Target: a predicted Fe-Mo cluster-binding protein of the NifX family, from Pseudomonadota.

Target sequence: MKVGSLKIGVSSQNFRTVTGHAGKGRRFMVYETYDGSEIQELERLDLPKEMALHEWNGQGEHPLFELDYLITGGCGEGFVRKMGSRGVMVRATAETDPVTAVKALLSNTLPPAAPHEHDHEHHDGHDHH

Starting antibody Fv, with heavy chain (HC) and light chain (LC) each numbered sequentially: VH: QVQLQESGPGLVKPSETLSLTCTVSGFSEYLDAVHWVRQAPGKGLEWLGVISESGFKYYNTPFTSRLTISVDTSKNQFSLKLSSVTAADTAVYYCARVIAIVLAHWGQGTLVTVSS VL: EIVLTQSPDFQSVTPKEKVTITCRASQSIVRELHWYQQKPDQSPKLLIKHANKLESGIPSRFSGSGSGTDFTLTINSLEAEDAATYYCQQNYSYPETFGQGTKLEIK

Predicted structure:
Amino acid sequence: MKVGSLKIGVSSQNFRTVTGHAGKGRRFMVYETYDGSEIQELERLDLPKEMALHEWNGQGEHPLFELDYLITGGCGEGFVRKMGSRGVMVRATAETDPVTAVKALLSNTLPPAAPHEHDHEHHDGHDHH
Amino acid sequence: QVQLQESGPGLVKPSETLSLTCTVSGFSEYLDAVHWVRQAPGKGLEWLGVISESGFKYYNTPFTSRLTISVDTSKNQFSLKLSSVTAADTAVYYCARVIAIVLAHWGQGTLVTVSS
Amino acid sequence: EIVLTQSPDFQSVTPKEKVTITCRASQSIVRELHWYQQKPDQSPKLLIKHANKLESGIPSRFSGSGSGTDFTLTINSLEAEDAATYYCQQNYSYPETFGQGTKLEIK
Repeated sequence: MKVGSLKIGVSSQNFRTVTGHAGKGRRFMVYETYDGSEIQELERLDLPKEMALHEWNGQGEHPLFELDYLITGGCGEGFVRKMGSRGVMVRATAETDPVTAVKALLSNTLPPAAPHEHDHEHHDGHDHH
Repeated sequence: QVQLQESGPGLVKPSETLSLTCTVSGFSEYLDAVHWVRQAPGKGLEWLGVISESGFKYYNTPFTSRLTISVDTSKNQFSLKLSSVTAADTAVYYCARVIAIVLAHWGQGTLVTVSS
Repeated sequence: EIVLTQSPDFQSVTPKEKVTITCRASQSIVRELHWYQQKPDQSPKLLIKHANKLESGIPSRFSGSGSGTDFTLTINSLEAEDAATYYCQQNYSYPETFGQGTKLEIK
């Protein structure tokens, strides 16, 4: 664990663009910076199937928990809570270029993800019926 | 090394517009984002808003009708205008630059007094 | 809007003592909590970033801890030059907010 640096993951199943579904994803680009003036790409993560966080048994260490930030095209609320409980800040974005997304994060101006369509107007059988 | 310097008039009359400029120098590989923060005498810090060189903006809610923040990327200059000022707007005004997500570099601040 | 509440508002302290200042957020901000020191007539100075990362050039007697909603700044052997007002700040969401400040004075 490096003191004083930031490690930033980008969910990228094709290693070219920012992709969504981070909880099911296995592939992440990883960047490191101390002060944002220089950004170094580190070794990418290409996790085994059982290490996707959705499939992970929850025991011990996980490579994603070494990140400070994770950029993704989208993810579920449970993924955000799991990562946050381990100190990883998740940011969803409409930006599709990994390096552009990292730079926008570093100025804290990353565009939010597009408004999504999974509306969950809560209508649990409270009415109705 | 990044340096920020605020400049503008120290005295502004009530109902007029307060105008400040923040000049940012130093190297950056990404677009700068500058925040404006103020501090009334003897009071705490109050966040006003942010602008980035890409055009991203956000204004704190109480100021959305009176505040305009802008950038001239050719001069690395950031500007703040606050209209319709009252004595409650008397404060030291700071600009601060985001470095790796955090407000790491602050200008020296400039006192603006709103008085008749 | 995320409210940050610091405690105490004021503390009179003796050199060499350990000083603890707390900051509580109205909702989880994970680790996006930063600490600043402000001496009279000076700009705020960044001390701790992301809850527990010491800024370059800051003495090691300063440290930070916490995550979620409860955060602590510790000065492990107070020096006279540490008399100042201390602020926590979050940038988890806009608008960014500061705590109300904690003033430390030397006895």

All structures and binding effects here are computed, not measured, and may be mistaken.

## Candidate 1: HC Glu29

Predicted binding after HC Glu29 to His is about the same. The glutamate in CDR-H1 only grazes target Ser37, and the histidine makes no lasting contact, so there seems little to gain or lose. The starting design remains the template, the best design so far and the base for the next edit.

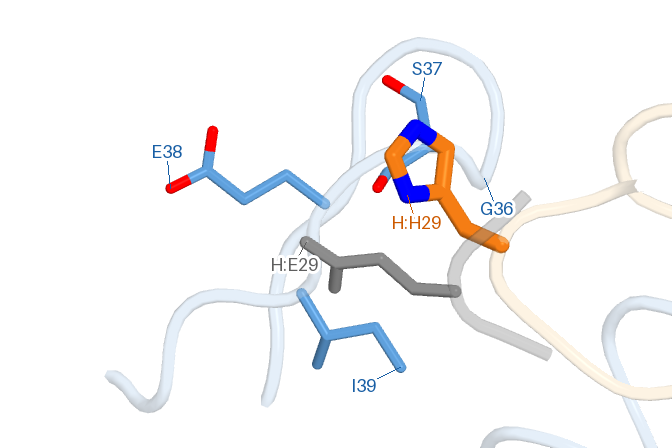
HC Glu29 to His, with the old side chain in gray, the new one in orange, and target Gly36 through Ile39 in blue. Only one of the repeated predictions is pictured each time, with dashes for its possible hydrogen bonds; the description keeps to bonds found in a majority of the models.

## Candidate 2: LC Tyr94

The LC Tyr94 to His variant is predicted to bind the target better. Both residues hydrogen-bond from CDR-L3 to the backbone of target Asn108, but histidine also rests against that residue, suggesting that the smaller ring fits this loop more closely. Elsewhere, LC Asn91 gains a backbone hydrogen bond to target Arg91, while LC Lys53 loses its bond to the backbone of target Ser5. The edit joins the template.

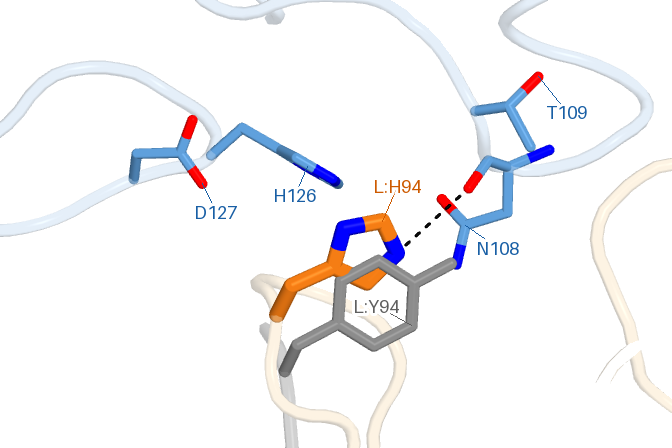
LC Tyr94 to His, beside target Asn108 and Thr109.

## Candidate 3: HC Ile101

Once HC Ile101 to Glu is introduced, the antibody is predicted to be a much weaker binder. The isoleucine in CDR-H3 sits among target Leu6, Tyr69, Leu105 and Leu106. Glutamate keeps the backbone hydrogen bond with target Leu106 and adds a bond to Tyr69, but loses Leu6 and Leu105. The salt bridge from LC Glu32 to target Arg91 also goes. A charge in this hydrophobic patch probably costs more than the new bond repays. The edit is dropped.

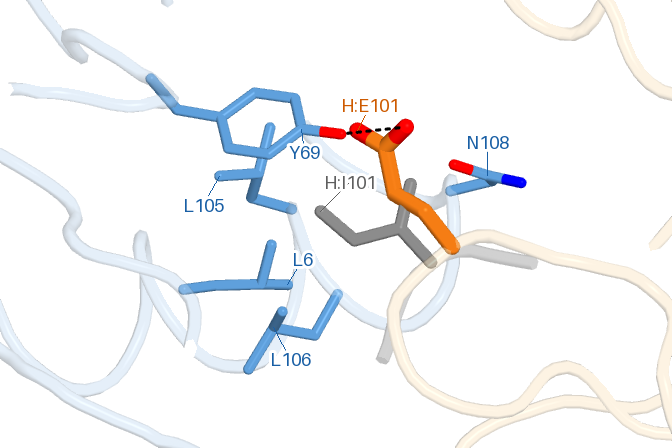
HC Ile101 to Glu, among target Leu6, Tyr69, Leu105 and Leu106.

## Candidate 4: HC Tyr30

The edit is HC Tyr30 to Ser, and the computed outcome is essentially no change in binding. In the template, this CDR-H1 tyrosine lies against target Gly36 through Ile39 and Lys103. Serine holds none of these contacts, which suggests that they contribute little despite their extent. The template keeps tyrosine.

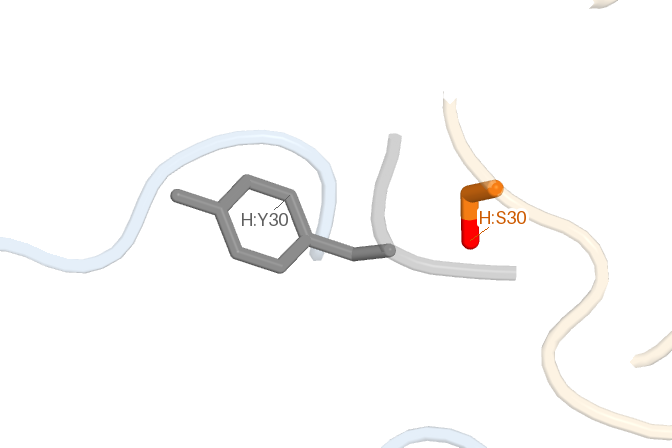
HC Tyr30 to Ser, with the old binder overlaid on the new pose and no target residue near enough to draw.

## Candidate 5: LC Tyr92

LC Tyr92 to Leu makes no appreciable difference to predicted binding. Either side chain in this CDR-L3 position merely brushes target Arg91, and a nonpolar leucine has no obvious advantage beside a charged residue. The template is unchanged.

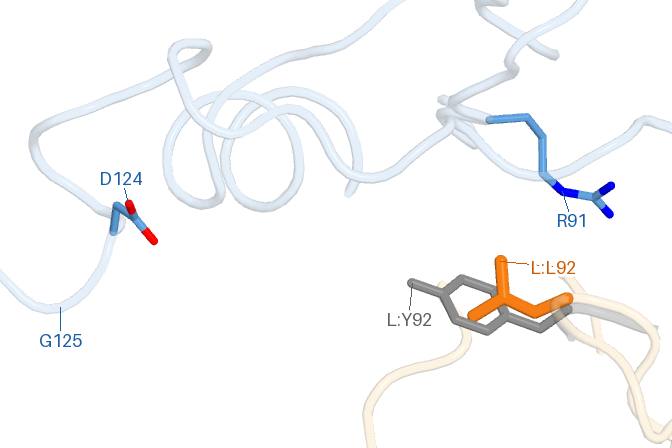
LC Tyr92 to Leu, near target Arg91, Asp124 and Gly125.

## Candidate 6: HC Tyr30

Modelled binding after HC Tyr30 to Arg is much as before. The tyrosine's contacts with target Gly36 through Ile39 and Lys103 disappear. Arginine finds no stable partner, even though that stretch includes the acidic Glu38. The edit is not kept.

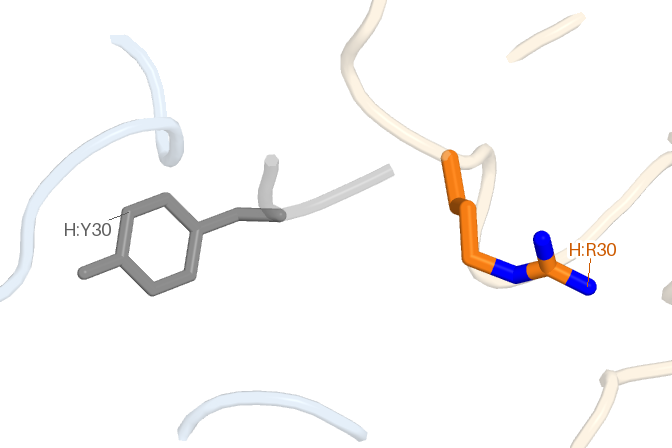
HC Tyr30 to Arg, with the old binder superimposed on the new pose and no target residue within drawing range.

## Candidate 7: HC Tyr30

The HC Tyr30 to Thr variant is expected to bind about as well as the template. Threonine also lets go of the target surface that tyrosine covers. With small polar and long charged replacements alike tolerated, the ring appears dispensable. The template stays as it is.

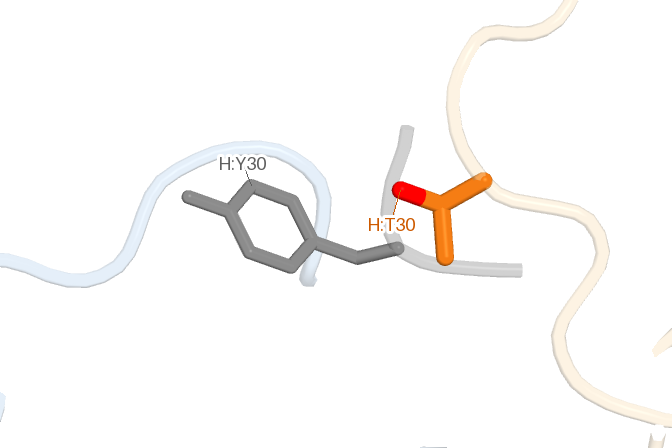
HC Tyr30 to Thr, with the old binder placed on the new pose and no target residue close enough to show.

## Candidate 8: HC Ile101

With HC Ile101 to Phe, the antibody becomes a far weaker binder in the prediction. Phenylalanine reaches the same target residues, Leu6, Tyr69, Leu105 and Leu106, and keeps the backbone hydrogen bond. However, the pose shifts, and LC Val30 loses contact with target Gly87. Hydrophobicity alone seems insufficient: the large, flat ring may not seat as the branched isoleucine does. The template keeps isoleucine.

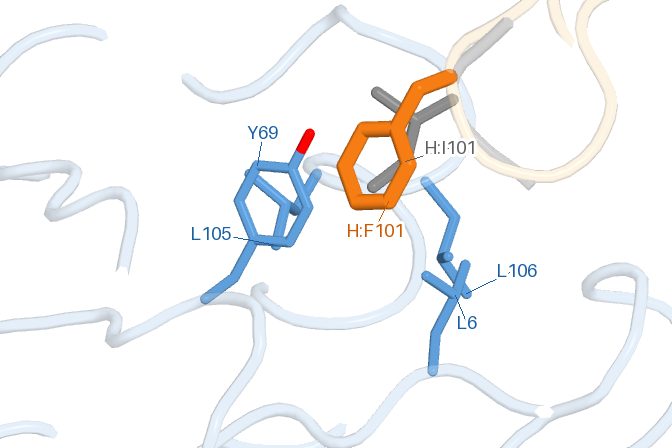
HC Ile101 to Phe, among target Leu6, Tyr69, Leu105 and Leu106.

## Candidate 9: LC Tyr92

The edit is LC Tyr92 to Gln, and the predicted outcome is an improvement in binding. Glutamine, like tyrosine, only skims target Arg91, so the contacts do not explain the gain. A flexible polar side chain may suit this edge of the interface better than tyrosine or leucine. The edit is carried forward.

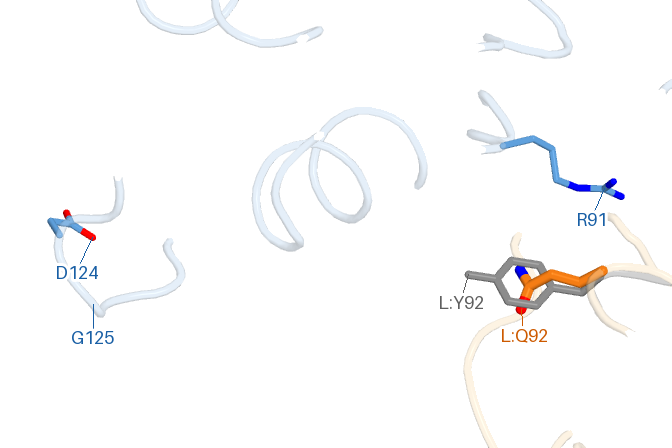
LC Tyr92 to Gln, near target Arg91, Asp124 and Gly125.

## Candidate 10: HC Val98 and LC Glu32

Together, HC Val98 to Ala and LC Glu32 to Asp make predicted binding stronger. In CDR-H3, alanine retains valine's contact with target Ser107. In CDR-L1, aspartate keeps the salt bridge to target Arg91, the contact with Met89 and the hydrogen bond to Tyr69, though it no longer packs against that tyrosine.

HC His35 now hydrogen-bonds to the backbone of target Ser107, and LC His50 reaches target Leu6. The shorter side chains may let their neighbours approach the target, but neither edit can be credited alone. Both enter the template.

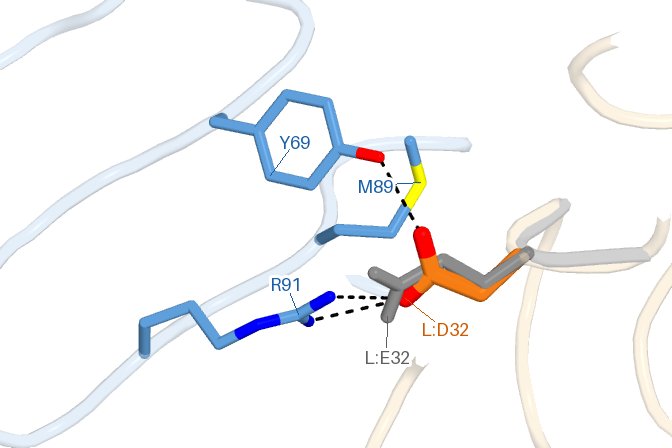
LC Glu32 to Asp, with target Tyr69, Met89 and Arg91.

## Candidate 11: LC His50

Computed binding after LC His50 to Tyr is about the same. The CDR-L2 histidine touches target Leu6 and Tyr69 and hydrogen-bonds to the latter, whereas tyrosine keeps only Leu6. A new contact between HC Ile101 and target Asn108 may partly offset the loss. Histidine stays in the template.

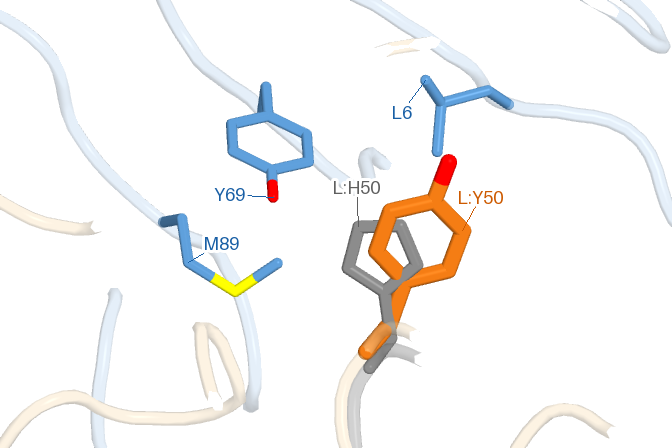
LC His50 to Tyr, with target Leu6, Tyr69 and Met89.

## Candidate 12: HC Tyr30

Made on the current template, the HC Tyr30 to Ser variant is predicted to bind little differently. Tyrosine now touches only target Gly36 and Ser37, and serine again has no persistent contact. This agrees with the earlier edits here, and the template is unchanged.

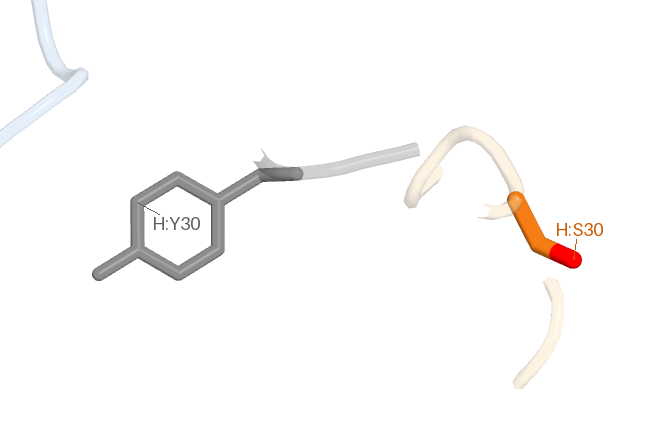
HC Tyr30 to Ser, with the old binder aligned to the new pose and no target residue near enough to appear.

## Candidate 13: HC Asp32

Once HC Asp32 to Ile is introduced, modelled binding is neither noticeably tighter nor weaker. The CDR-H1 aspartate has only glancing contact with target Lys103 and Ser107, and isoleucine apparently finds no target surface to settle on. The edit is left out.

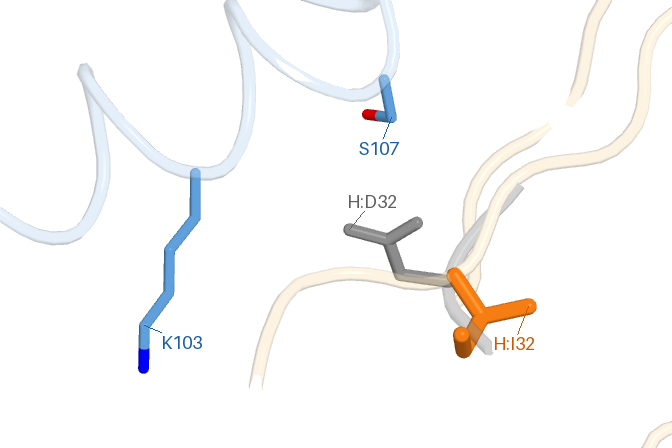
HC Asp32 to Ile, near target Lys103 and Ser107.

## Candidate 14: LC Arg31

LC Arg31 to Pro makes predicted binding much weaker. The CDR-L1 arginine forms a salt bridge with target Asp68, hydrogen-bonds to the backbone of Gly87 and lies against Met89. Proline keeps only the last contact, and neighbouring LC Val30 loses target Gly87 and Met89. The missing polar interactions are a likely cause, although proline's restricted backbone may also disturb the loop. The template keeps arginine.

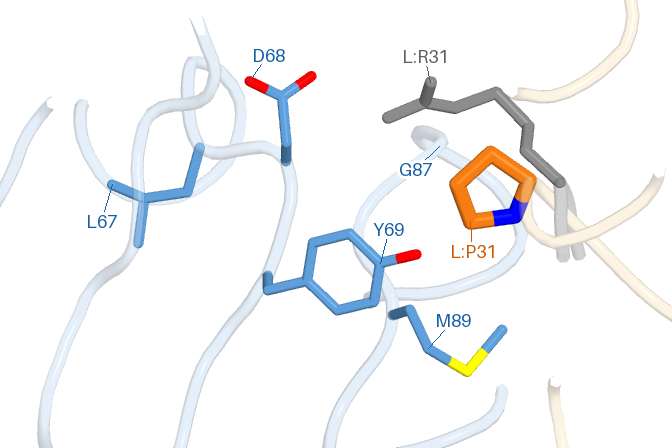
LC Arg31 to Pro, with target Asp68, Gly87 and Met89.

## Candidate 15: HC Ala100

The edit is HC Ala100 to Leu, and the expected outcome is little or no change in binding. The CDR-H3 alanine touches target Asp35, and leucine extends to Leu6 and Tyr34 as well. Adjacent HC Ile99 loses target Asp35, so the added bulk may just redistribute the packing. The edit is not adopted.

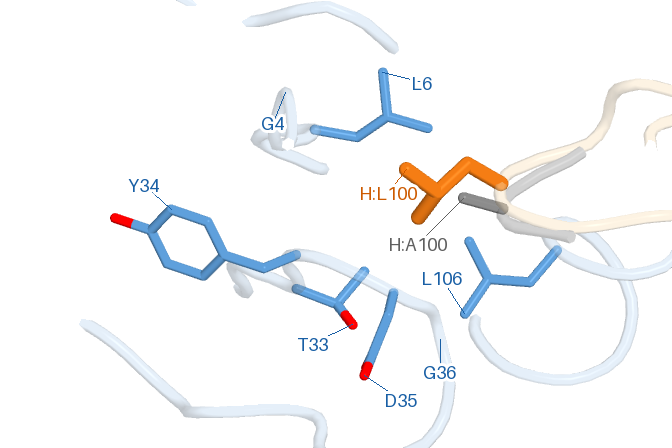
HC Ala100 to Leu, with target Leu6, Tyr34 and Asp35.

## Candidate 16: HC Phe56 and HC Ile101

After HC Phe56 to Arg and HC Ile101 to Phe, predicted binding is far weaker. Arginine in CDR-H2 still lies against target Thr109 and Pro111, and the new phenylalanine keeps isoleucine's partners. However, HC His35 and HC Ala98 both lose their hold on target Ser107. Candidate 8 makes HC Ile101 to Phe the likely cause, while the arginine's own effect is unknown. Neither edit is kept.

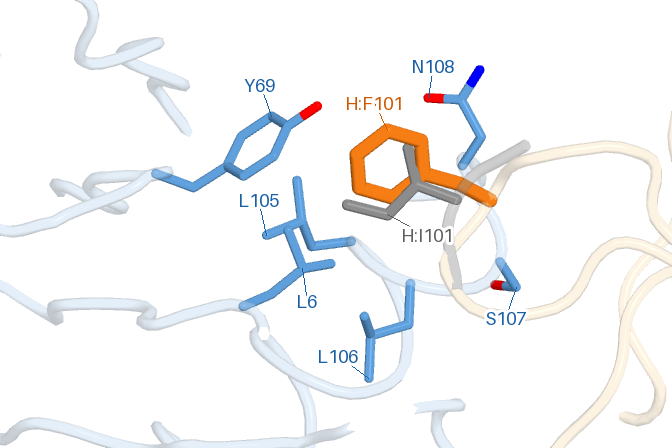
HC Ile101 to Phe, with target Leu6, Tyr69 and Leu105 through Asn108.

## Candidate 17: HC Glu29

The HC Glu29 to Gln variant is computed to bind much like the template. The glutamate now sits near target Glu38, another negative charge, whereas neutral glutamine just grazes target Ser37. Removing the charge brings no clear benefit, perhaps because water already screens it. The template is retained.

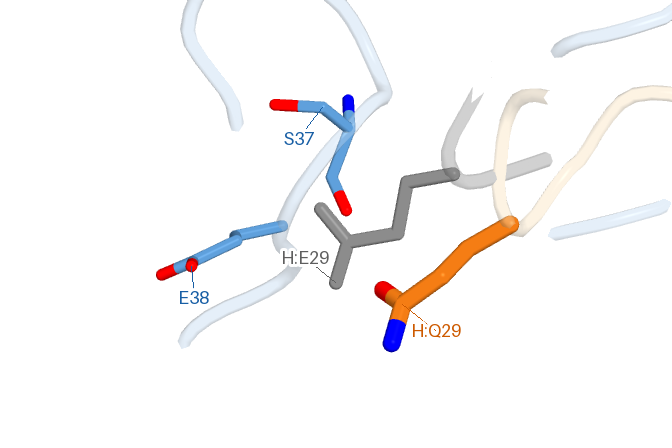
HC Glu29 to Gln, near target Ser37 and Glu38.

## Resulting design

The best design is candidate 10, which carries HC Val98 to Ala, LC Glu32 to Asp, LC Tyr92 to Gln and LC Tyr94 to His. It is predicted to bind far better than the start, and its interface is modelled with confidence.

Final sequences: VH: QVQLQESGPGLVKPSETLSLTCTVSGFSEYLDAVHWVRQAPGKGLEWLGVISESGFKYYNTPFTSRLTISVDTSKNQFSLKLSSVTAADTAVYYCARAIAIVLAHWGQGTLVTVSS VL: EIVLTQSPDFQSVTPKEKVTITCRASQSIVRDLHWYQQKPDQSPKLLIKHANKLESGIPSRFSGSGSGTDFTLTINSLEAEDAATYYCQQNQSHPETFGQGTKLEIK

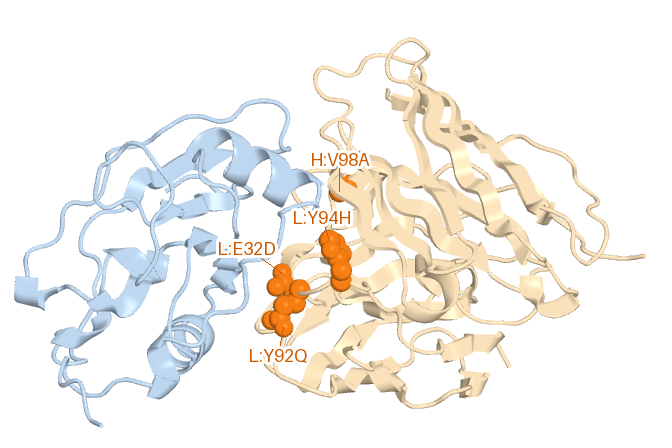
The final complex, with the target in pale blue, the binder in pale orange, and side chains that differ from the start as orange spheres.

## What this target wants

The predictions favor a branched aliphatic side chain, HC Ile101, against target Leu6, Tyr69, Leu105 and Leu106. Alongside it, they favor complementary charges in CDR-L1: LC Arg31 for target Asp68, and an acid at LC position 32 for target Arg91 and Tyr69. The short LC Asp32 and HC Ala98 are favored as a pair. In CDR-L3, the preferences are LC His94 beside target Asn108 and polar LC Gln92 at the rim.

The edits to avoid, on these predictions, are glutamate or phenylalanine at HC position 101 and proline at LC position 31. The replacements tried at HC positions 29, 30, 32 and 100 and LC position 50 matter little, even when they add or remove contacts.